# Nanobody design against a Sporomusaceae DUF3870 protein

The target was a DUF3870 domain-containing protein from Sporomusaceae.

Target sequence: MDRTFQEHMVLFSGYAKLPIGITANEIYKVVGIVVLVNVNTGEIVEADCTLATKLARRHIADALTGYNLNQGMEDLVHLIDRIYQGGAKKSLITTIRIIYDKYRNYREENHMHSSG

Starting nanobody, numbered sequentially along the chain: QVQLQESGGGLVQAGGSLRLSCAASGSGYLILSMGWYRQAPGKEREQVAGIKGYNIINYADSVKGRFTISRDNDTVYLQMNSLKPEDTAVYYCAAIARPRLTYSGAYRYWGQGTQVTVSS

Predicted starting complex, target first:
């Protein structure tokens, strides 16, 4: 069975609300992260996010790219907490946790299918 | 463009040690991560260890407790202890880097590889 190497490149995404603080009616901006992961290694190969500026998007992509999700998410969360001091910090961290959970679930499903 | 130059491979008895090193060169690039991969005959290339920045480190389960990655500037090292015959492979240095002055994506660069052979 001949499958391309791209089958092990899987995209994961997450989104979280960013409250903008209008007291009478709360309006939320959504912050998102997408990562392309080589699921055979756990490595994030590419990343992007929905922050408004090229500088901010690049800075977050730099932090994510090359990180290995198989080591857990806590070192990545710590890195983001340190290098991003903007209003989206908690939303970005929430989004990273969502992505990590999706990656873990994907591995559990694929492991069960591979063993059955 | 980033160029990677590996050294330190060779033949060693099971239980022995080797230290690999790899120097990255290329002005105008930001190196986001470095790491070591290996490929045994007939197998796919696998990540052995990675270091994001200078201190965020991961290992393959098969080498945890035996191998140590470290980075000093643009040189990455792999200390390999308690070597086993199954560690026999070509070991490749890798770096993920982007030009400092652009917002384009990063690219992965590879060394030429160094042979590690562990005899019983």
């Amino acid at each position: 069975m001949d499958r391309t190497f791209q089958e092990h490149m899987v995209l994961f995404s997450g989104y979280a609300k960013l409250p903008i603080g209008i007291t009478a009616n709360e309006i939320y901006k959504v912050v998102g992260i997408v990562v392309l992961v080589n699921v055979n290694t756990g490595e994030i190969v590419e990343a992007d996010c929905t922050l408004a500026t090229k500088l901010a998007r690049r800075h977050i992509a730099d932090a994510l790219t090359g990180y290995n999700l198989n080591q857990g998410m806590e070192d990545l969360v710590h890195l983001i907490d340190r290098i991003y001091q903007g209003g989206a910090k908690k939303s970005l961290i929430t989004t990273i946790r969502i992505i990590y959970d999706k990656y873990r679930n994907y591995r559990e499903e694929n492991h069960m299918h591979s063993s059955g | 463009q980033v160029q990677l130059q590996e050294s330190g491979g060779g033949l060693v008895q099971a239980g022995g040690s080797l230290r690999l090193s790899c120097a990255a060169s290329g002005s105008g690039y930001l190196i986001l991560s470095m790491g070591w991969y290996r490929q045994a005959p007939g197998k796919e290339r696998e990540q052995v260890a990675g270091i994001k920045g200078y201190n965020i480190i991961n290992y393959a389960d098969s080498v945890k407790g035996r191998f140590t990655i470290s980075r000093d500037n643009d040189t990455v090292y792999l200390q390999m202890n308690s070597l086993k015959p199954e560690d026999t492979a070509v070991y490749y240095c890798a770096a993920i880097a982007r030009p400092r002055l652009t917002y384009s994506g990063a690219y992965r660069y590879w060394g030429q590889g160094t042979q590690v052979t562990v005899s019983s």

All structures and outcomes described here were predicted by computation, and none was measured.

Round 1. A106Y gave a binder predicted to be tighter than the starting design. In CDR3, alanine had only grazed target T65. The tyrosine lay against target A61, D62 and T65 and hydrogen bonded to D62, including its backbone. A ring tipped with a hydroxyl probably suited this spot because it could cover the surface and satisfy polar groups at once. The edit was kept.

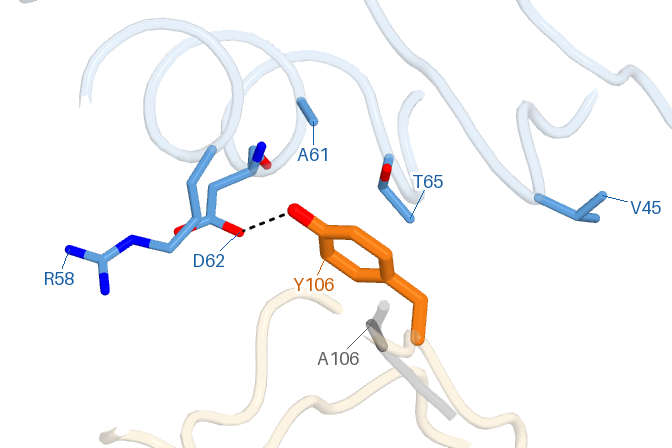
A106Y near target V45, R58, A61, D62 and T65, with the old side chain in gray, the new one in orange and target residues in blue. Each close-up shows one of several predicted models, with close polar atoms joined by dashes; the description keeps to bonds found in a majority of the models.

Round 2. Introduced into the binder, G53D improved the predicted affinity over the best design so far. Neither glycine nor aspartate at this CDR2 position made steady contact with the target. Next door, however, binder Y54 settled against helical target residues L79 and I83, while binder S33 and K52 gave up some contacts. Aspartate allows fewer backbone shapes than glycine, so it may have acted indirectly by reshaping the loop. The edit was carried forward.

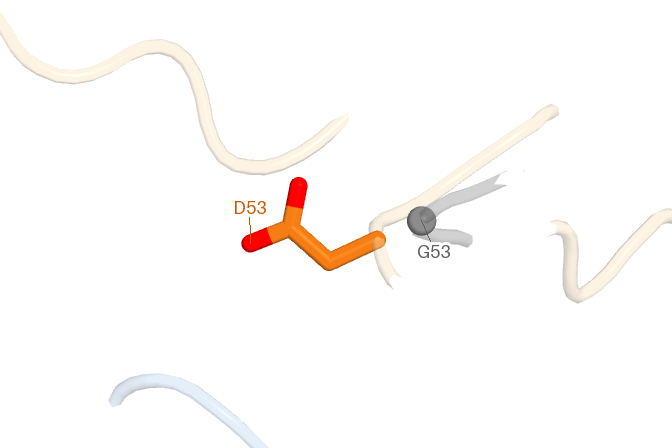
G53D, with no target residue close enough to be drawn.

Round 3. Next came N58D, which sharply lowered the computed affinity relative to the best design so far. This CDR2 asparagine had rested against target N68 and Q71. With aspartate, the complex could not be modelled reliably, so the new contacts were unknown. The side chains are nearly the same size, which suggested that adding a negative charge or losing the amide's hydrogen bond donor was the problem. Asparagine stayed.

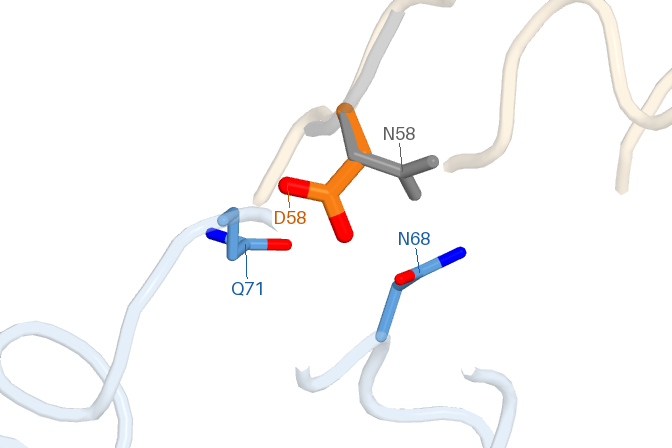
N58D laid onto the earlier design's pose, beside target N68 and Q71.

Round 4. The N58Q/I96F variant was predicted to be far looser than the best design so far. Binder N58 had contacted target N68 and Q71, and I96 in CDR3 had fitted against target E43, V45 and T65. No trustworthy pose emerged for the variant. Both replacements were larger and might have crowded the interface, but their effects could not be separated. Both were dropped.

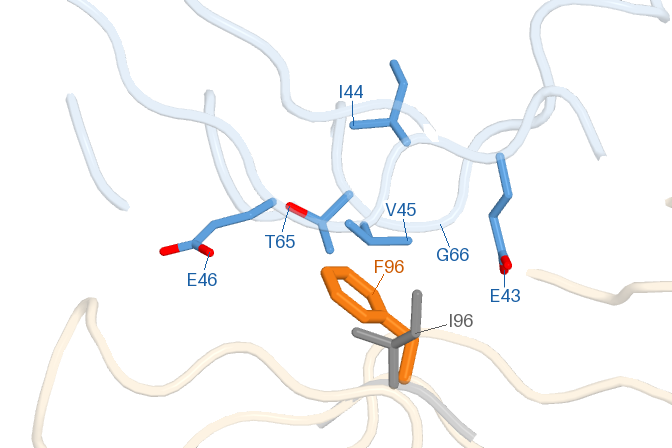
I96F laid onto the earlier design's pose, near target E43, I44, V45, E46, T65 and G66.

Round 5. With T102S in the binder, the predicted affinity was about the same as that of the best design so far. Threonine and serine at this CDR3 position each made only glancing contact with target R58. The lost methyl group had apparently been doing little at the interface. The edit was not adopted.

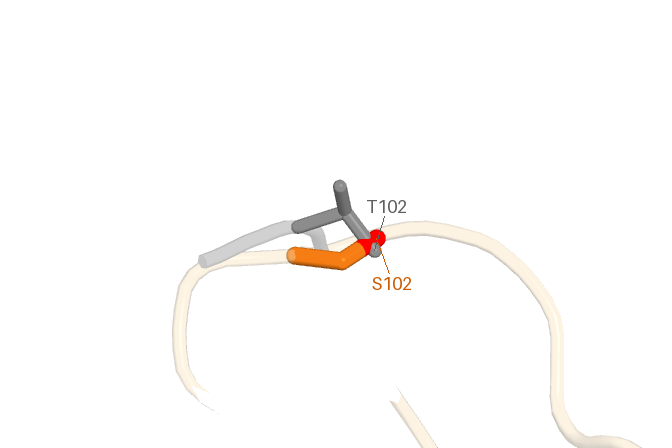
T102S, with no target residue near enough to be shown.

Round 6. Y103D neither raised nor lowered the computed affinity appreciably. The CDR3 tyrosine had leaned on target K54 and R58, both in a helix, whereas aspartate just brushed K54. Elsewhere, binder S33 and K52 regained contacts, while binder Y54 left target L79 and I83 and binder I96 left T65. A negative charge near basic residues might have offset the lost packing, although no salt bridge appeared. Tyrosine was retained.

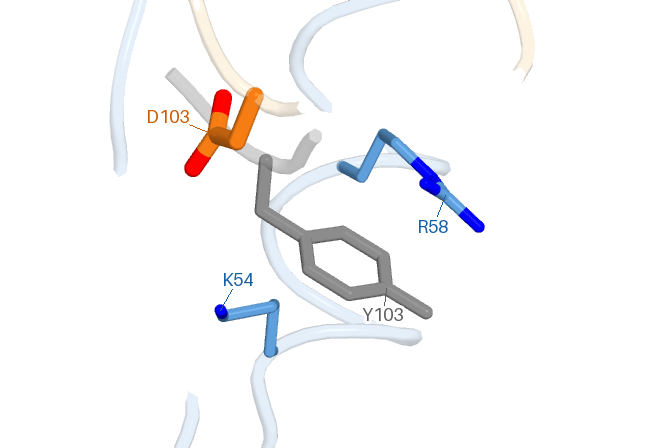
Y103D beside target K54 and R58.

Round 7. Y54D made the binder likely to be much looser than the best design so far. The CDR2 tyrosine had covered target L79 and I83. Aspartate found no lasting contact, and the binder took up a different pose. Because the whole arrangement changed, the drop could not be pinned on the missing ring, and the contacts did not explain why the binder moved. The edit was discarded.

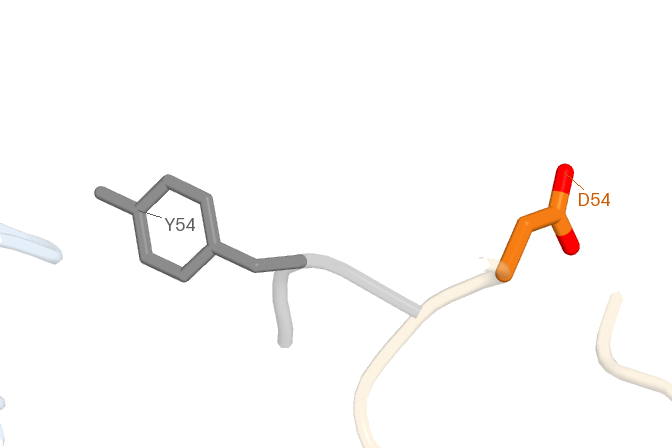
Y54D with the old binder laid onto the new pose and no target residue within drawing range.

Round 8. Introducing L32K severely compromised the predicted affinity. In CDR1, leucine had sat against target D62 and T65. Lysine formed a salt bridge with D62 but lost the contact with T65. A charged group must shed water to enter an interface, and the salt bridge may not have repaid that cost, particularly as binder R98 had paired with D62 in the starting design. Leucine stayed.

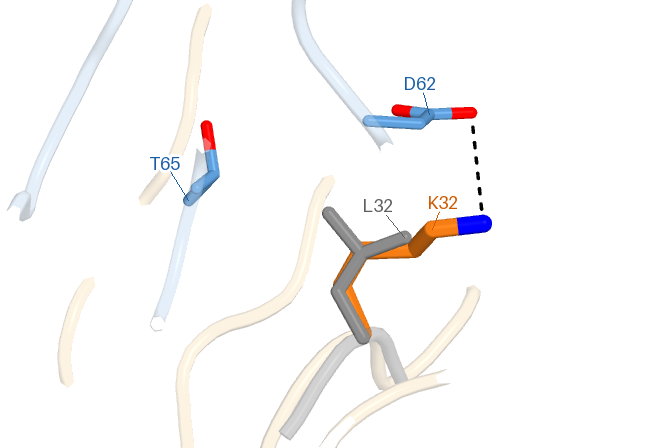
L32K next to target D62 and T65.

Round 9. L32E lowered the computed affinity a long way relative to the best design so far. Glutamate kept leucine's contacts with target D62 and T65, but placed its negative charge close to that of D62. Binder K52 gained backbone hydrogen bonds to the target, and binder Y54 came away from L79 and I83. Repulsion was a plausible cause, and together with round 8 the result suggested that this site disfavored charge of either sign. The edit was dropped.

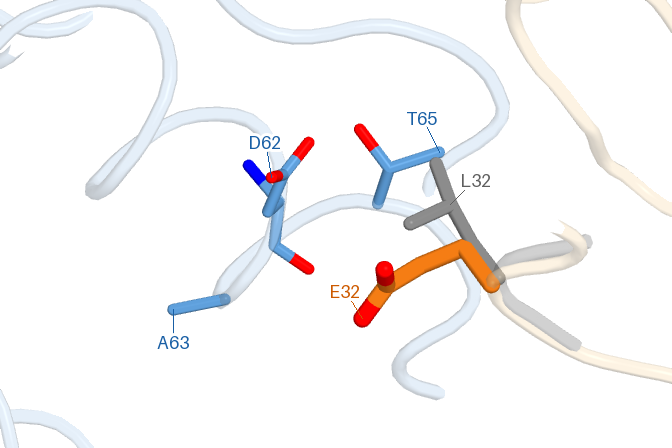
L32E next to target D62, A63 and T65.

Round 10. The I56S binder was predicted to be far looser than the best design so far. This CDR2 isoleucine had nestled against target Y67 and L79, an aromatic and aliphatic surface well matched to a branched hydrocarbon. The serine variant could not be placed on the target with confidence. A small polar side chain probably left that surface poorly covered. Isoleucine was retained.

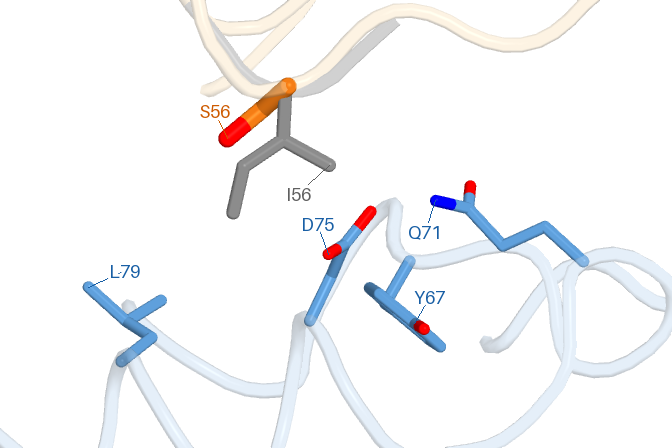
I56S laid onto the earlier design's pose, near target Y67, Q71, D75 and L79.

Round 11. Once introduced, K52R greatly weakened the predicted binding. The CDR2 lysine had hydrogen bonded to the backbone of target A63 and lain along G66 and Y67. Arginine bonded to the backbone of D62, A63 and T65 and still touched Y67, but no longer G66. The added hydrogen bonds did not explain the outcome; the broader guanidinium group may have fitted less well where the target's helix turns into a loop. Lysine stayed.

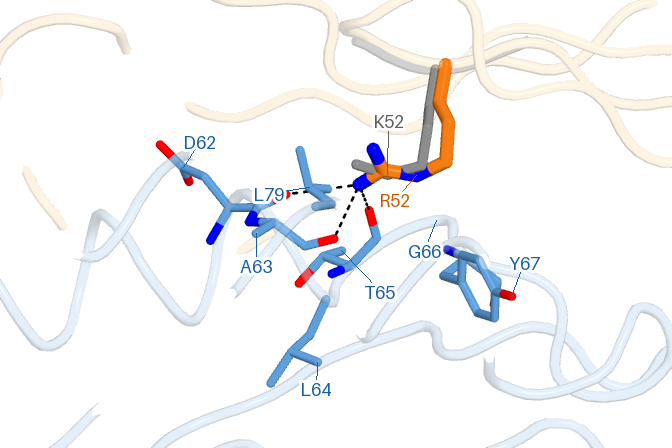
K52R among target D62, A63, L64, T65, G66, Y67 and L79.

Round 12. The pair L30R/R108Y raised the computed affinity above that of the best design so far. In CDR1, L30 had scarcely reached target D62, and arginine there held no steady contact. In CDR3, R108 had formed a salt bridge with target E43. The tyrosine replacing it packed against target F5, M9, E43 and V45 and hydrogen bonded to N38 and E43, on a patch made mostly of strand residues. Binder framework residues Y37 and Q47 also gained contacts with E43, while binder E44 lost its hydrogen bond to target N40. The contacts pointed toward the tyrosine, but neither edit was tested alone, so the gain belonged to the pair. Both were carried forward.

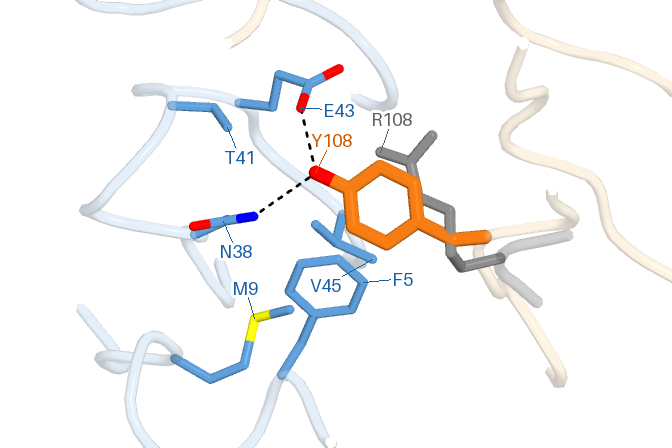
R108Y among target F5, M9, N38, T41, E43 and V45.

Round 13. Y54E/T102S was predicted to bind on a par with the best design so far. Glutamate lost the tyrosine's contacts with target L79 and I83, and serine, like threonine, only skimmed target R58. Binder S33 reached target G66, and binder K52 added hydrogen bonds to the backbone of D62 and T65, which may have compensated. The contrast with Y54D could have reflected the longer side chain or the other edits present. Neither edit was kept.

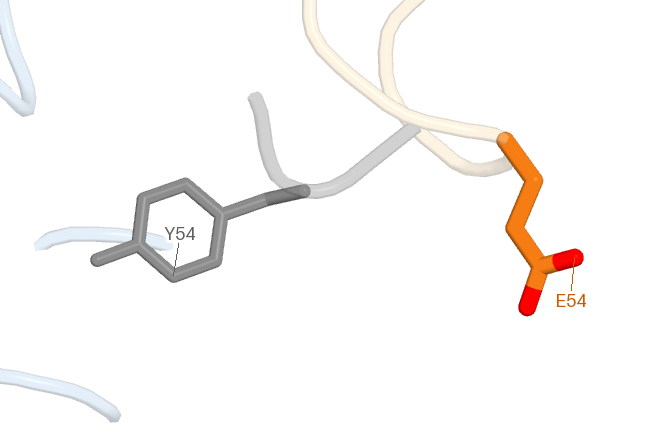
Y54E with the old binder laid onto the new pose and no target residue close enough to appear.

Round 14. Introduced into the binder, L32Y left the predicted affinity essentially unchanged. Tyrosine touched target D62 and T65 just as leucine had. Small shifts occurred elsewhere, with binder I96 gaining contact with target E43 and binder R98 moving away from target R58. The site seemed to have room for a larger neutral side chain without rewarding it. Leucine was retained.

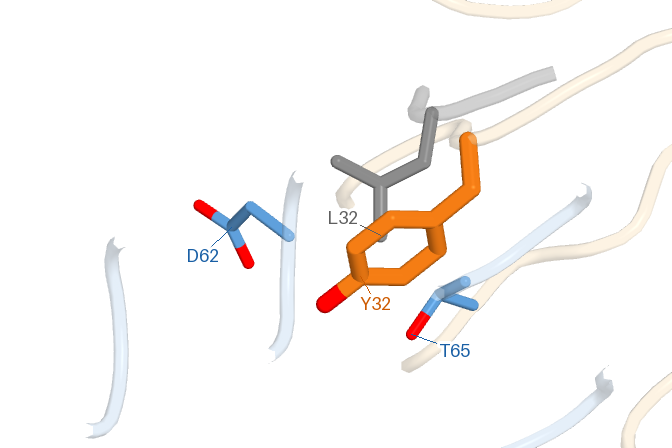
L32Y beside target D62 and T65.

Round 15. Y103F lowered the computed affinity relative to the best design so far. Phenylalanine kept the tyrosine's contact with target R58, but binder Y37 and Q47 lost contacts with target E43, despite small gains elsewhere. Since aspartate had been tolerated in round 6, this position may prefer a polar group. No hydrogen bond from the tyrosine was evident, however, so the local contacts did not account for the drop. The edit was discarded.

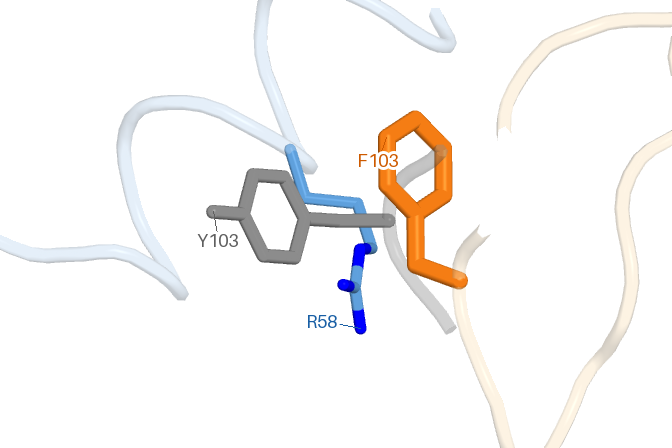
Y103F beside target R58, with the old binder laid onto the new pose.

Round 16. I56N gave a binder expected to be much looser than the best design so far. Asparagine still touched target Y67 but lost isoleucine's contact with L79. Binder S33 and K52 gained contacts, while framework residues Y37, R45 and Q47 lost some with target E43 and N40. As with serine in round 10, a polar group appeared to be a poor substitute for hydrocarbon on this patch. Isoleucine stayed.

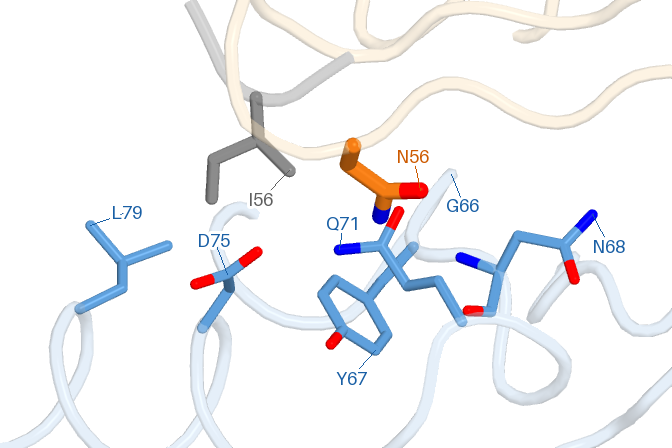
I56N near target G66, Y67, N68, Q71, D75 and L79.

Round 17. With L32N introduced, the predicted affinity was conserved. Asparagine kept the contact with target T65 and replaced leucine's packing on D62 with hydrogen bonds to that residue, including its backbone. Binder R30 and Y106 also gained contacts with D62. Leucine, tyrosine and asparagine had all been tolerated, so neutrality seemed to matter more here than size or hydrophobicity. The edit was not adopted.

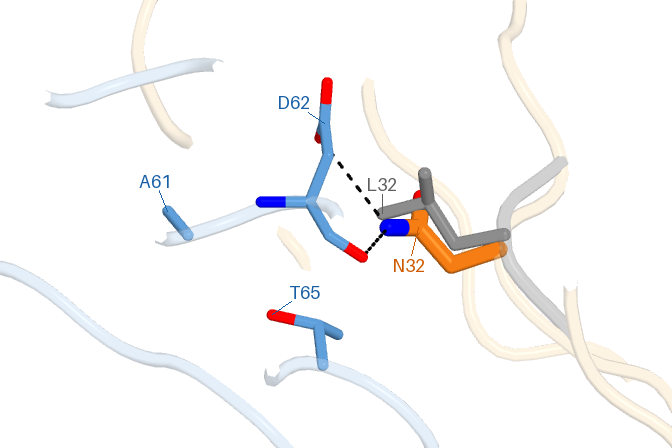
L32N beside target A61, D62 and T65.

Round 18. Y54G left the computed affinity level with that of the best design so far. Removing the side chain ended its contacts with target L79 and I83, while binder S33 picked up G66 and binder K52 picked up contacts with D62 and A63. This echoed round 13 and suggested that CDR2 could sit in alternative ways of similar merit. Tyrosine was retained.

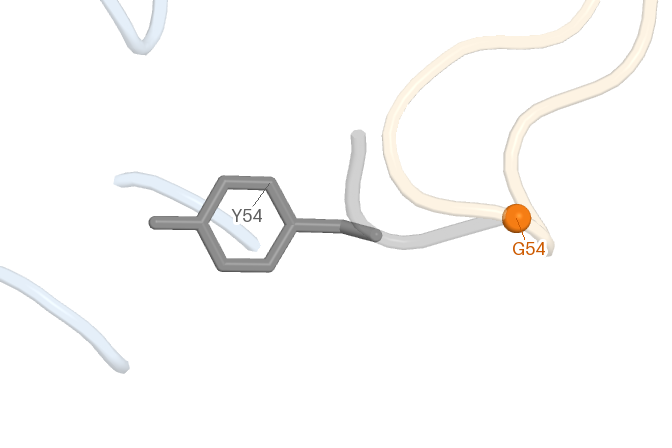
Y54G with the old binder laid onto the new pose and no target residue near enough to draw.

The best design overall came from round 12 and carried L30R/G53D/A106Y/R108Y. It was predicted to bind far better than the starting nanobody, with a confidently modelled interface.

Final sequence: QVQLQESGGGLVQAGGSLRLSCAASGSGYRILSMGWYRQAPGKEREQVAGIKDYNIINYADSVKGRFTISRDNDTVYLQMNSLKPEDTAVYYCAAIARPRLTYSGYYYYWGQGTQVTVSS

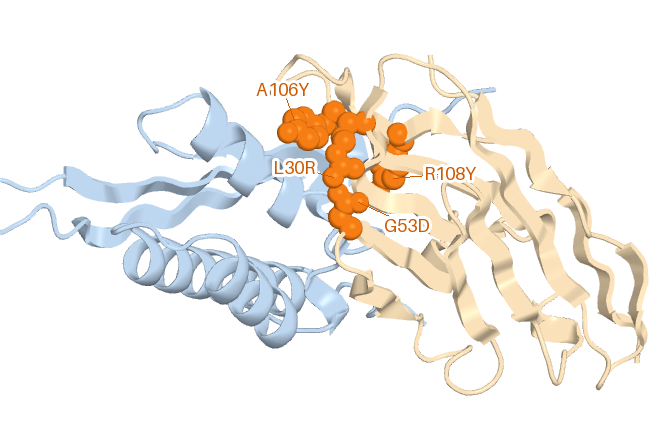
The whole final complex, with the target in pale blue, the binder in pale orange and the side chains that differ from the start as orange spheres.

The predictions favored CDR3 side chains that combined packing with hydrogen bonding. Binder Y106 did this around target E46, D62 and T65. Binder Y108, introduced together with R30, did so on the patch formed by target F5, M9, N38, E43 and V45. Binder I96 packed on target V45 and T65, R98 paired with target D62, and framework residues Y37, R45 and Q47 held the target's N40 to E43 stretch.

In CDR2, the predictions favored lysine at 52 against the target backbone, hydrophobic isoleucine at 56 on target Y67 and L79, asparagine at 58 beside target N68, and aspartate over glycine at 53. In CDR1, position 32 did best with an uncharged side chain facing target D62 and T65. Binder position 102 accepted serine, and the ring at 54 was dispensable in the final design.

The changes to avoid, by these predictions, were a charge at binder position 32, arginine at 52, small polar residues at 56, aspartate at 54 or 58, phenylalanine at 103, and the combination N58Q/I96F. An added salt bridge or hydrogen bond was not enough on its own to improve predicted binding.